Interviewer: How does a binder grip a surface where a greasy loop with exposed backbone lies beside helices bearing both acidic and basic side chains? That is the problem at this site on isopentenyl-diphosphate Delta-isomerase from Dictyostelium discoideum.

The target sequence is: MATKSNEENIAEFKGHNEIQIELMKEECIVVDNDDKPIRPGSKKETHLMVNINNGLLHRAFSIFLFNGEGKLLLQQRALEKITFPGYWTNTVCSHPLWIVGSELVEENAQGVKIAAKRKLNHELGVPLDQVNIDDFTFMTKIHYKSESKEDPQWGEHEIDHILIMQKDGITINAEPNEVMDYKYVSQEELDQLFKDEDEGKVKVTPWFRLIALNHLKPWWNNLNNLKPLVEPTNTIHRY

The starting nanobody is: EVQLVESGGGVVQPGGSLRLSCVASRIIVSDDIMAWYRQTPGNQRDWLATIDFFDIKAYADSVKGRFTVSRDNAKNTVYLQMNSLRPEDTALYYCRDIDFRYWGQGTLVTVSS

Backbone model:
Amino acid sequence: MATKSNEENIAEFKGHNEIQIELMKEECIVVDNDDKPIRPGSKKETHLMVNINNGLLHRAFSIFLFNGEGKLLLQQRALEKITFPGYWTNTVCSHPLWIVGSELVEENAQGVKIAAKRKLNHELGVPLDQVNIDDFTFMTKIHYKSESKEDPQWGEHEIDHILIMQKDGITINAEPNEVMDYKYVSQEELDQLFKDEDEGKVKVTPWFRLIALNHLKPWWNNLNNLKPLVEPTNTIHRY
Amino acid sequence: EVQLVESGGGVVQPGGSLRLSCVASRIIVSDDIMAWYRQTPGNQRDWLATIDFFDIKAYADSVKGRFTVSRDNAKNTVYLQMNSLRPEDTALYYCRDIDFRYWGQGTLVTVSS
Repeated sequence: MATKSNEENIAEFKGHNEIQIELMKEECIVVDNDDKPIRPGSKKETHLMVNINNGLLHRAFSIFLFNGEGKLLLQQRALEKITFPGYWTNTVCSHPLWIVGSELVEENAQGVKIAAKRKLNHELGVPLDQVNIDDFTFMTKIHYKSESKEDPQWGEHEIDHILIMQKDGITINAEPNEVMDYKYVSQEELDQLFKDEDEGKVKVTPWFRLIALNHLKPWWNNLNNLKPLVEPTNTIHRY
Repeated sequence: EVQLVESGGGVVQPGGSLRLSCVASRIIVSDDIMAWYRQTPGNQRDWLATIDFFDIKAYADSVKGRFTVSRDNAKNTVYLQMNSLRPEDTALYYCRDIDFRYWGQGTLVTVSS
């Protein structure tokens, strides 16, 4: 990858990995408080706390992938990541891109499902032919804000679209610049993970902890019949 | 490894046309989301056009109506047809996958007045 860029040593990026700096140029979908698209905004712009504190909000998605045994796939974010490096989190957390026209499609959450398929491939190396966008179930929207403790000029402020998929036999070949580890956990193992976090042994992303504490168990207990738990697209849980 | 090789650049007069090609190896461009960017010295790379899994295309305002992205699956190639070229289109042009996993060397376009 070519590493030369005029932005390479911008003060906000000092000490960060060049691949991660380049990814900060991608165009997120800036939304209003009701998840209505407004304009593009770079990943840098949407993740700087100075802008977040002035109300800047973007569309995101979170994947919760379960295997056939009902275990949840977690990832550990790579140390290279600008926000929340080294933290354990749900399967994938990312965002649709303004410059990808199909990722703007809101009907049946199609845009975030397309972006989810793309990011499973990007972050976890899941072959594109193993995932159909119809394998995802859209559950609800979560609005949250959080500052990254490792570098508090960065944070997250998102309308997070929650997607669930249960699938066996996926191939994982994680991208080391994005993911440093992964594992499948049972509900009991997830409870232990949060206990380990309480004891300072591991770090867990605040959005994953928030979703797990407030939303995840009913979904997890009903993987074979999620449809009655799906909420209308205008429902947003504010945190 | 995966390679993206851009070609078709050159020198052209204002109002002229060029067709850029991006040939991929070890990935299938029809299964990926591909984009064109350009860069002038001292500036950030500018997004120009995207073609997605479904052949849905998007363009930056600065090139809309003048540039067209397409692909030829049999040749594993993405194209950028550039019409009505202007001196400000002078740049190094890159094709890339949208997640910045793969990188070509670029092809230089010079629009001389």

Designer: None of these binders has been made or assayed, so structures and binding effects alike are predictions. Numbering runs sequentially along each chain, without an antibody scheme. In the starting model, CDR2 lies along the target loop around I99 to S102, while CDR3 reaches the helices carrying target E22 and R118.

Interviewer: The first trial is D52Q/I56H, in CDR2. Binder D52 hydrogen-bonds to the side chain and backbone of target S102, and I56 rests against target G101 and S102. Does this variant lose affinity?

Designer: Yes, predicted affinity falls sharply, and no reliable bound arrangement emerges. Disturbed hydrogen bonding is a plausible cause, but the two replacements cannot be separated.

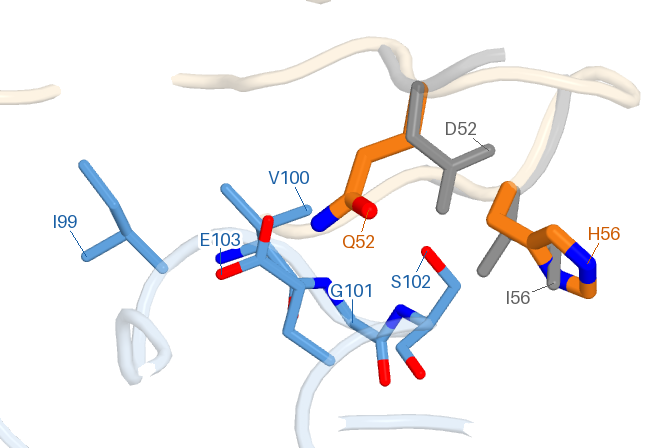
D52Q/I56H laid onto the earlier pose beside target I99 to E103, with old side chains gray, new ones orange and target residues blue. Here and below, any dashes link polar atoms that lie close in one sampled model; the text goes by what most predictions agree on, which may be fewer bonds.

Interviewer: Binder D32, in CDR1, has no lasting contact. Suppose I say D32Y would impair recognition. True?

Designer: Not true; predicted recognition improves, making this the running best. Y32 only grazes target N121, but binder D31 now meets target L128, and binder I33 meets target R118. The benefit may come from how CDR1 settles.

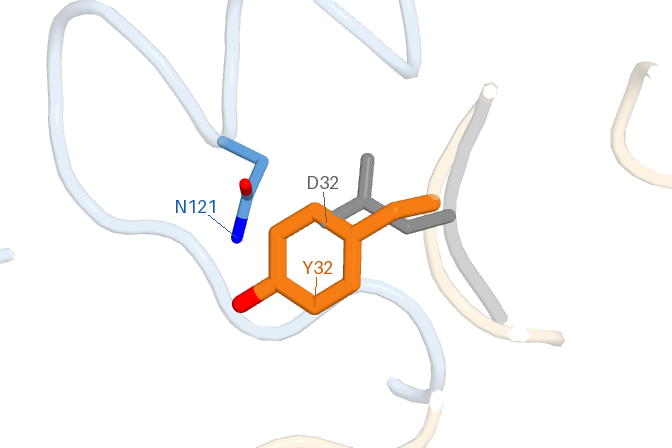
D32Y with target N121.

Interviewer: In CDR3, D99 forms salt bridges with target R118 and K119 and leans on R118 and H122, though it sits near the target's acidic E26. What would you anticipate from D99N?

Designer: A large predicted decline. N99 still lies against target R118 and H122 and hydrogen-bonds to R118, but the salt bridges vanish. Binder F100 also loses target L23, and binder R101 its bond to target N121. Attraction to the basic pair apparently outweighs repulsion from E26.

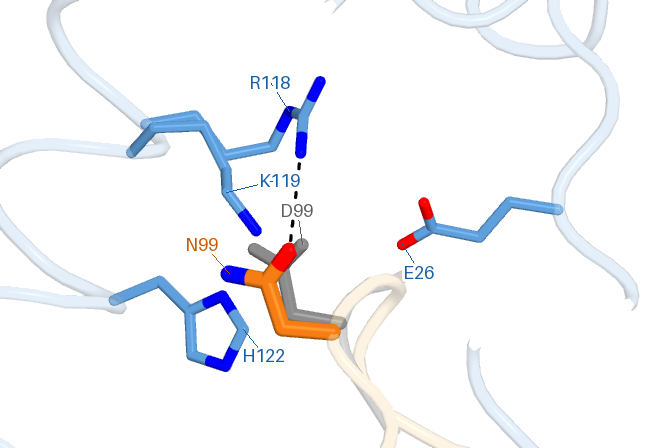
D99N among target E26, R118, K119 and H122.

Interviewer: Binder Y32 grazes target N121, and A58 in CDR2 just reaches target I99 and G101. Does Y32L/A58K compromise binding relative to the running best?

Designer: No, it's a predicted improvement, and both carry forward. L32 has no stable contact, while K58 lies against target W98 and I99 and hydrogen-bonds to the W98 backbone. Binder F53 gives up target I114. The longer reach at 58 probably helps, though it isn't isolated.

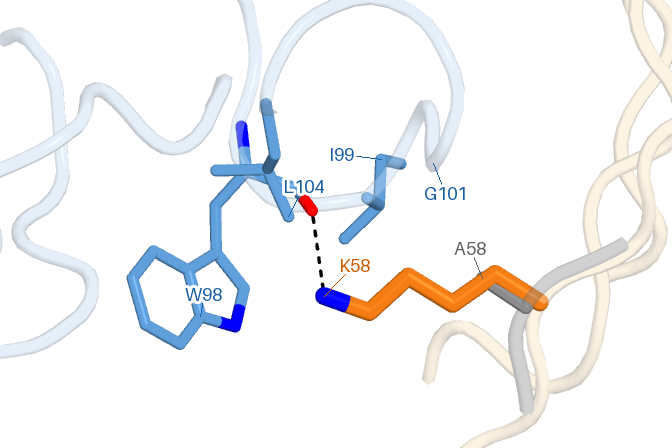
A58K beside target W98, I99, G101 and L104.

Interviewer: R101 in CDR3 hydrogen-bonds to target N121 and rests on target H122. Does the R101G variant lose affinity?

Designer: Yes, affinity is predicted to drop. The glycine holds nothing steadily. Its neighbours gain contacts with target H122, but binder R45 loses its salt bridge to target E22, and binder D52 its bond to the target S102 backbone. Glycine may loosen CDR3 and shift the whole fit.

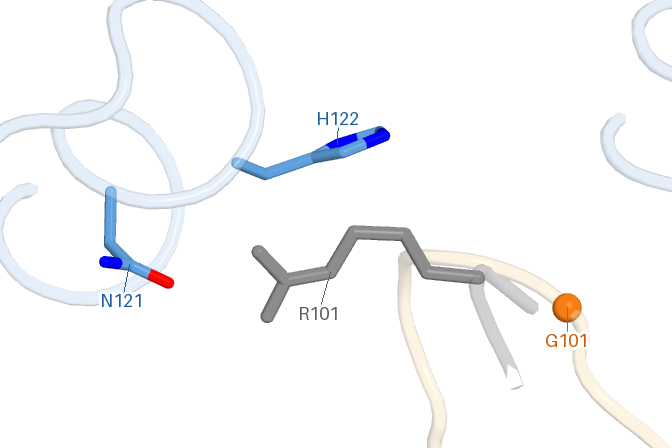
R101G with target N121 and H122.

Interviewer: F53 in CDR2 touches target R118 and L128, and F100 in CDR3 touches target E22 and L23. F53T/F100L would impair recognition: true?

Designer: Not true; modelled recognition stays about steady, and the running best stands. T53 loses its contacts, while L100 keeps the same partners. Neither aromatic ring seems essential.

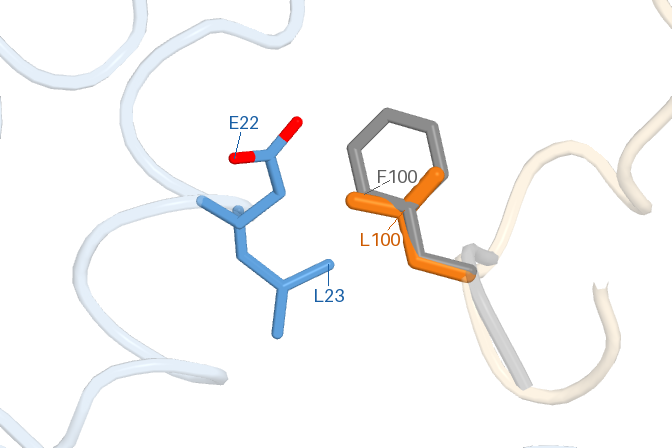
F100L against target E22 and L23.

Interviewer: Binder D99 still pairs with target R118 and K119. What would you expect from D99N now that L32 and K58 are in the binder?

Designer: A decline in computed binding. N99 hydrogen-bonds to target R118, but binder I33 and I98 both lose touch with that arginine. Again, a neutral amide seems a poor substitute for the charge.

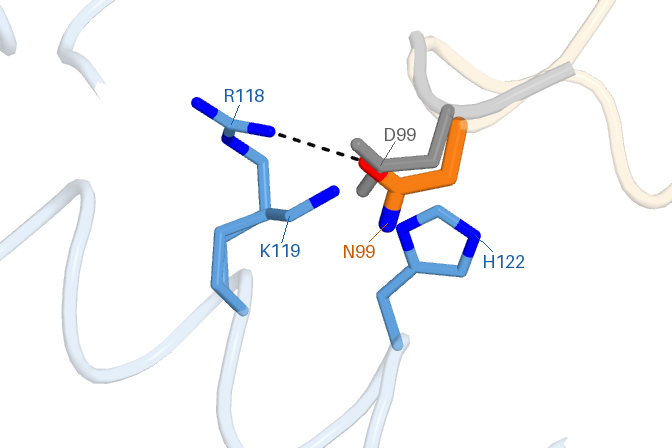
D99N beside target R118, K119 and H122.

Interviewer: Binder F53 covers target R118 and L128, and binder D99 has its salt bridges. Does F53V/D99G compromise binding?

Designer: Yes, in the prediction it does. V53 has no steady partner, and G99 only brushes target H122. Since losing F53 is tolerated in F53T/F100L, I suspect mainly the missing carboxylate.

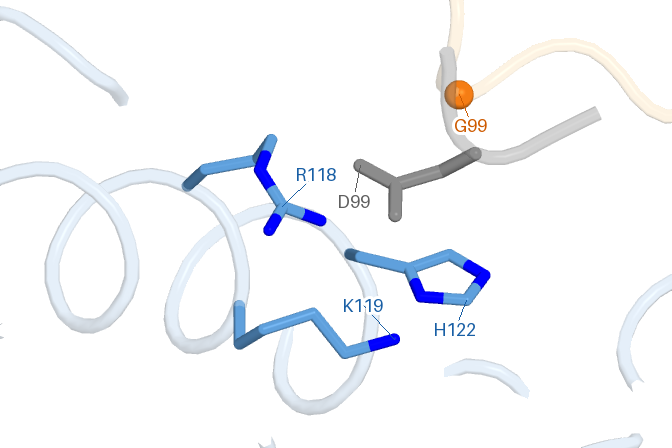
D99G with target R118, K119 and H122.

Interviewer: Binder K58 holds target W98 and I99, while D99 holds the target's basic pair. Does the K58M/D99N variant lose affinity?

Designer: Yes, modelled affinity is lost. M58 lies on target I99 and G101 without lysine's backbone bond, and N99 trades the salt bridges for a hydrogen bond to target R118. D99N alone also declines, so this says little about methionine.

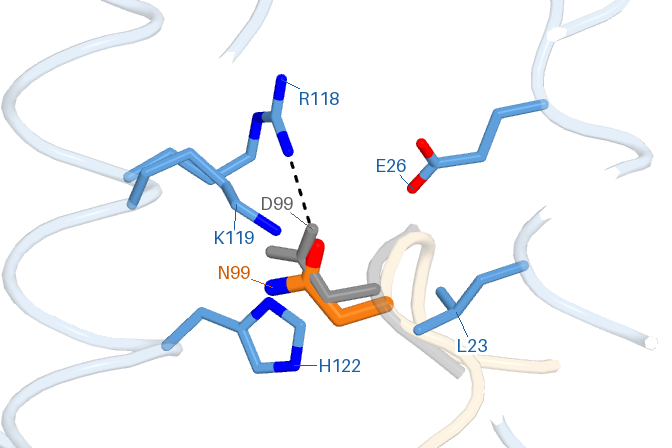
D99N among target L23, E26, R118, K119 and H122.

Interviewer: I98 in CDR3 nestles against target L97, I99, V100 and R118. Is it true that I98Q would impair recognition?

Designer: True, predicted recognition is badly impaired. Q98 keeps target L97 and I99 but loses V100 and R118. A polar amide probably suits this largely greasy spot much less than a branched hydrocarbon does.

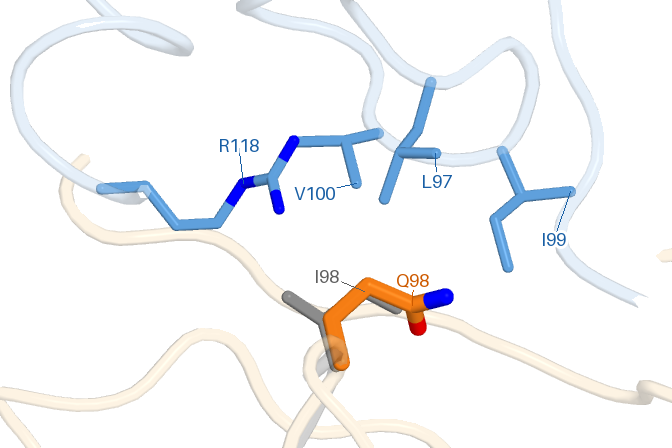
I98Q among target L97, I99, V100 and R118.

Interviewer: Binder I56 touches target S102, and binder F100 touches target E22 and L23. What would you anticipate from I56K/F100W?

Designer: Essentially no predicted change, so neither is kept. K56 lies on target G101 and S102, and W100 retains the old partners, while binder R96 loses its salt bridge to target E22. Extra bulk at 100 seems tolerated, with no evident reward.

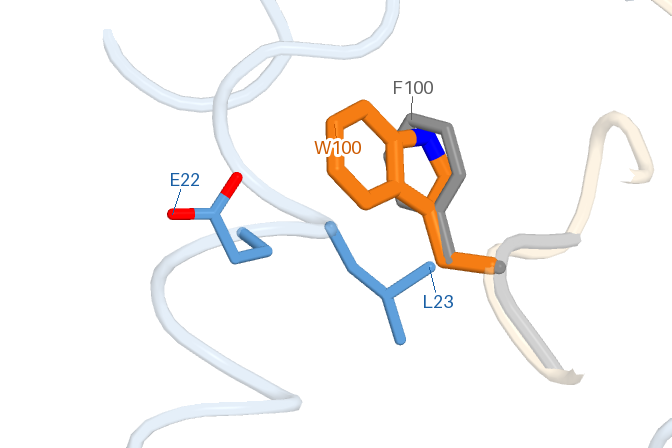
F100W against target E22 and L23.

Interviewer: In CDR2, D52 hydrogen-bonds to target S102, and F54 rests on target I114. Does D52Y/F54V compromise binding relative to the running best?

Designer: Yes, severely in the prediction, which no longer places the binder with any confidence. Tyrosine may crowd the target loop, and valine may fall short of I114. Either could be responsible.

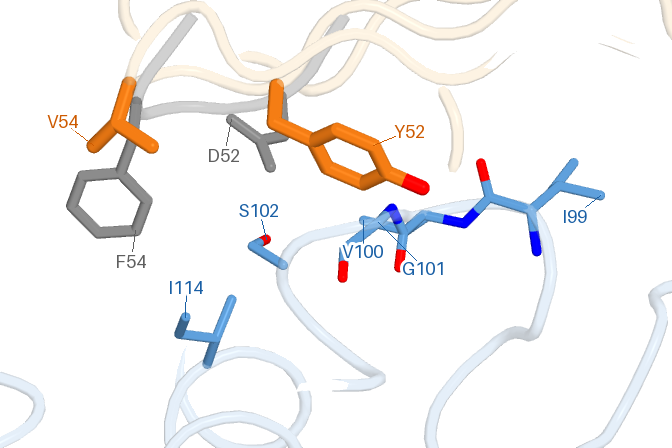
D52Y/F54V laid onto the earlier pose, with target I99 to S102 and I114.

Interviewer: Binder K58 bonds to the target W98 backbone, and binder R101 engages target N121 and H122. Does the K58L/R101I variant lose affinity?

Designer: No, predicted affinity is roughly preserved, and the running best stays. L58 covers target I99, V100 and G101, while I101 turns to target I19, E22 and L23. The new packing may offset the lost hydrogen bonds, something glycine at 101 cannot offer.

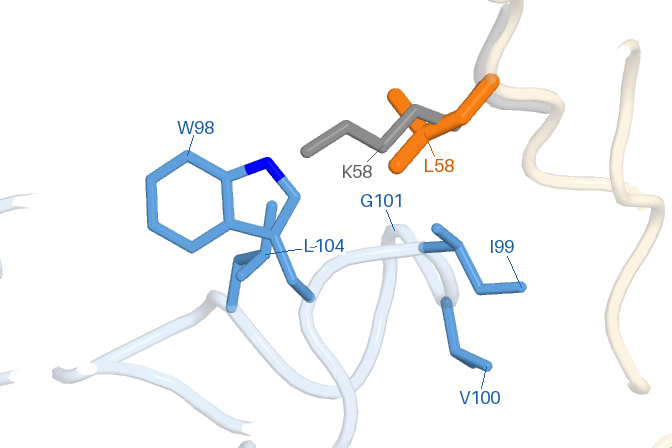
K58L beside target W98 to G101 and L104.

Interviewer: D31 in CDR1 touches target L128, and binder F54 touches target I114. My claim is that D31S/F54R would impair recognition. True?

Designer: True, and the predicted loss is large. The complex is too uncertain to read contacts from. Putting a charge against hydrophobic I114 could be costly, but D31S may contribute.

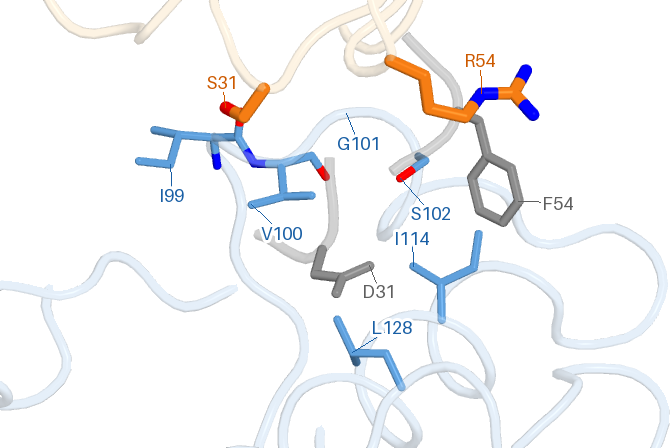
D31S/F54R with target I99 to S102, I114 and L128.

Interviewer: Binder I56 rests on target S102, and binder K58 on target W98 and I99. What outcome would you anticipate for I56V/K58M?

Designer: A predicted improvement, giving a new running best. V56 meets target G101, M58 covers target I99 and G101, and binder D52 gains contact with target V100. The pair may seat CDR2 more snugly despite losing lysine's hydrogen bond, but neither earns the credit alone.

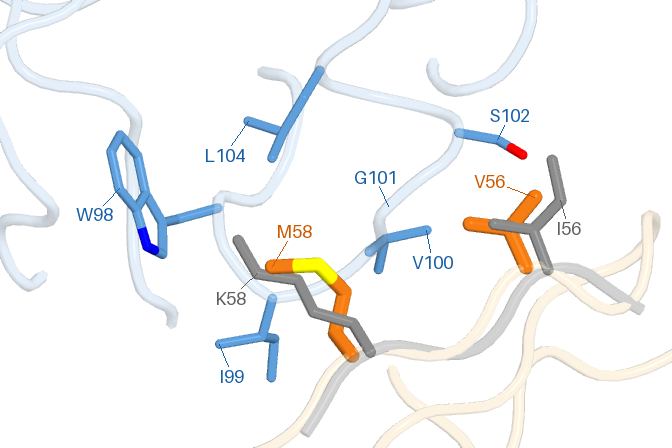
I56V/K58M along target W98 to S102 and L104.

Interviewer: T50 in CDR2 hydrogen-bonds to the target I99 backbone and presses on I99 and V100. Binder F53 touches target R118 and L128. Does T50S/F53L compromise binding?

Designer: Yes, computed binding is weaker. S50 keeps the hydrogen bond but loses the packing, and L53 finds no stable contact. Threonine's methyl group may matter, although the replacement at 53 clouds that reading.

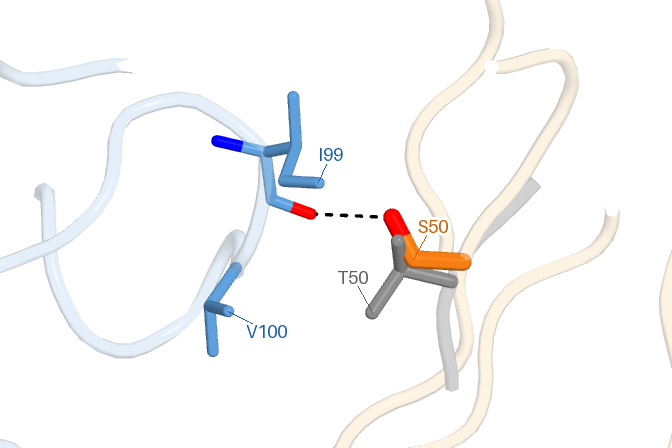
T50S with target I99 and V100.

Interviewer: Binder F54 sits against target I114. Does the F54W variant lose affinity?

Designer: Yes, affinity is expected to fall. W54 still touches I114, but binder D52 loses target V100. The contacts explain little; perhaps the larger ring nudges CDR2 out of place.

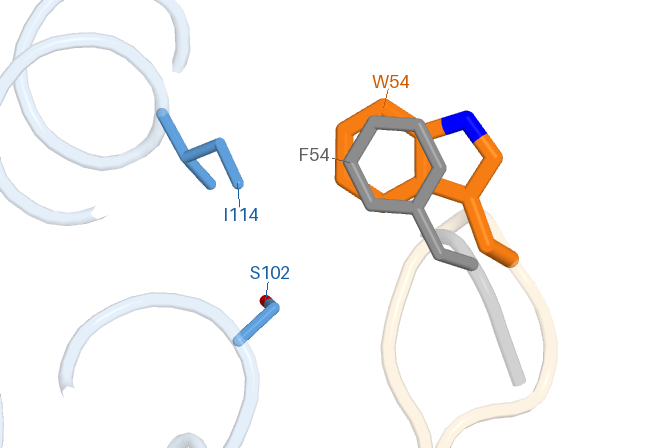
F54W beside target S102 and I114.

Interviewer: Which design comes out best overall?

Designer: The one carrying D32L/I56V/A58M relative to the start. Its predicted binding is far better, and its interface is modelled with confidence.

Its sequence is: EVQLVESGGGVVQPGGSLRLSCVASRIIVSDLIMAWYRQTPGNQRDWLATIDFFDVKMYADSVKGRFTVSRDNAKNTVYLQMNSLRPEDTALYYCRDIDFRYWGQGTLVTVSS

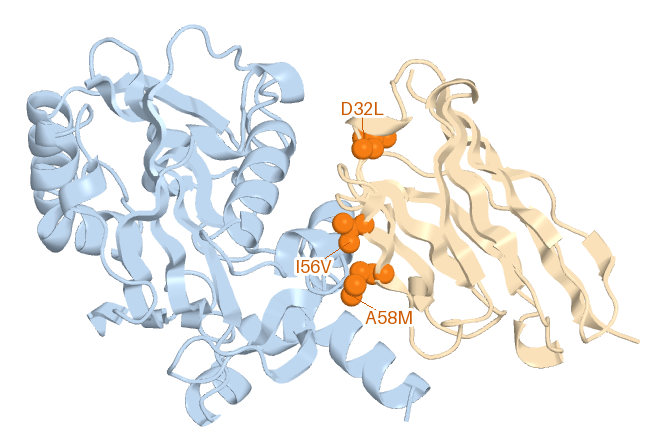
The whole final complex, with the target pale blue, the binder pale orange and the D32L/I56V/A58M side chains as orange spheres.

Interviewer: So what does this target want from a binder?

Designer: The predictions most clearly favor a negative charge at binder 99, facing target R118 and K119, and hydrophobic isoleucine at binder 98, against the target loop. Along that loop, they favor valine at binder 56 together with methionine at 58. They also favor keeping binder T50 and D52 for their hydrogen bonds to the target backbone, though that evidence comes from paired replacements. Against target I114, phenylalanine fares best of the residues tried at binder 54.

Binder positions 53 and 100 look more forgiving, and 101 seems to want a side chain that reaches the target. The predictions argue against neutralizing binder 99, making 98 polar, cutting 101 to glycine or enlarging 54, and, less certainly, against anything bulkier at 52.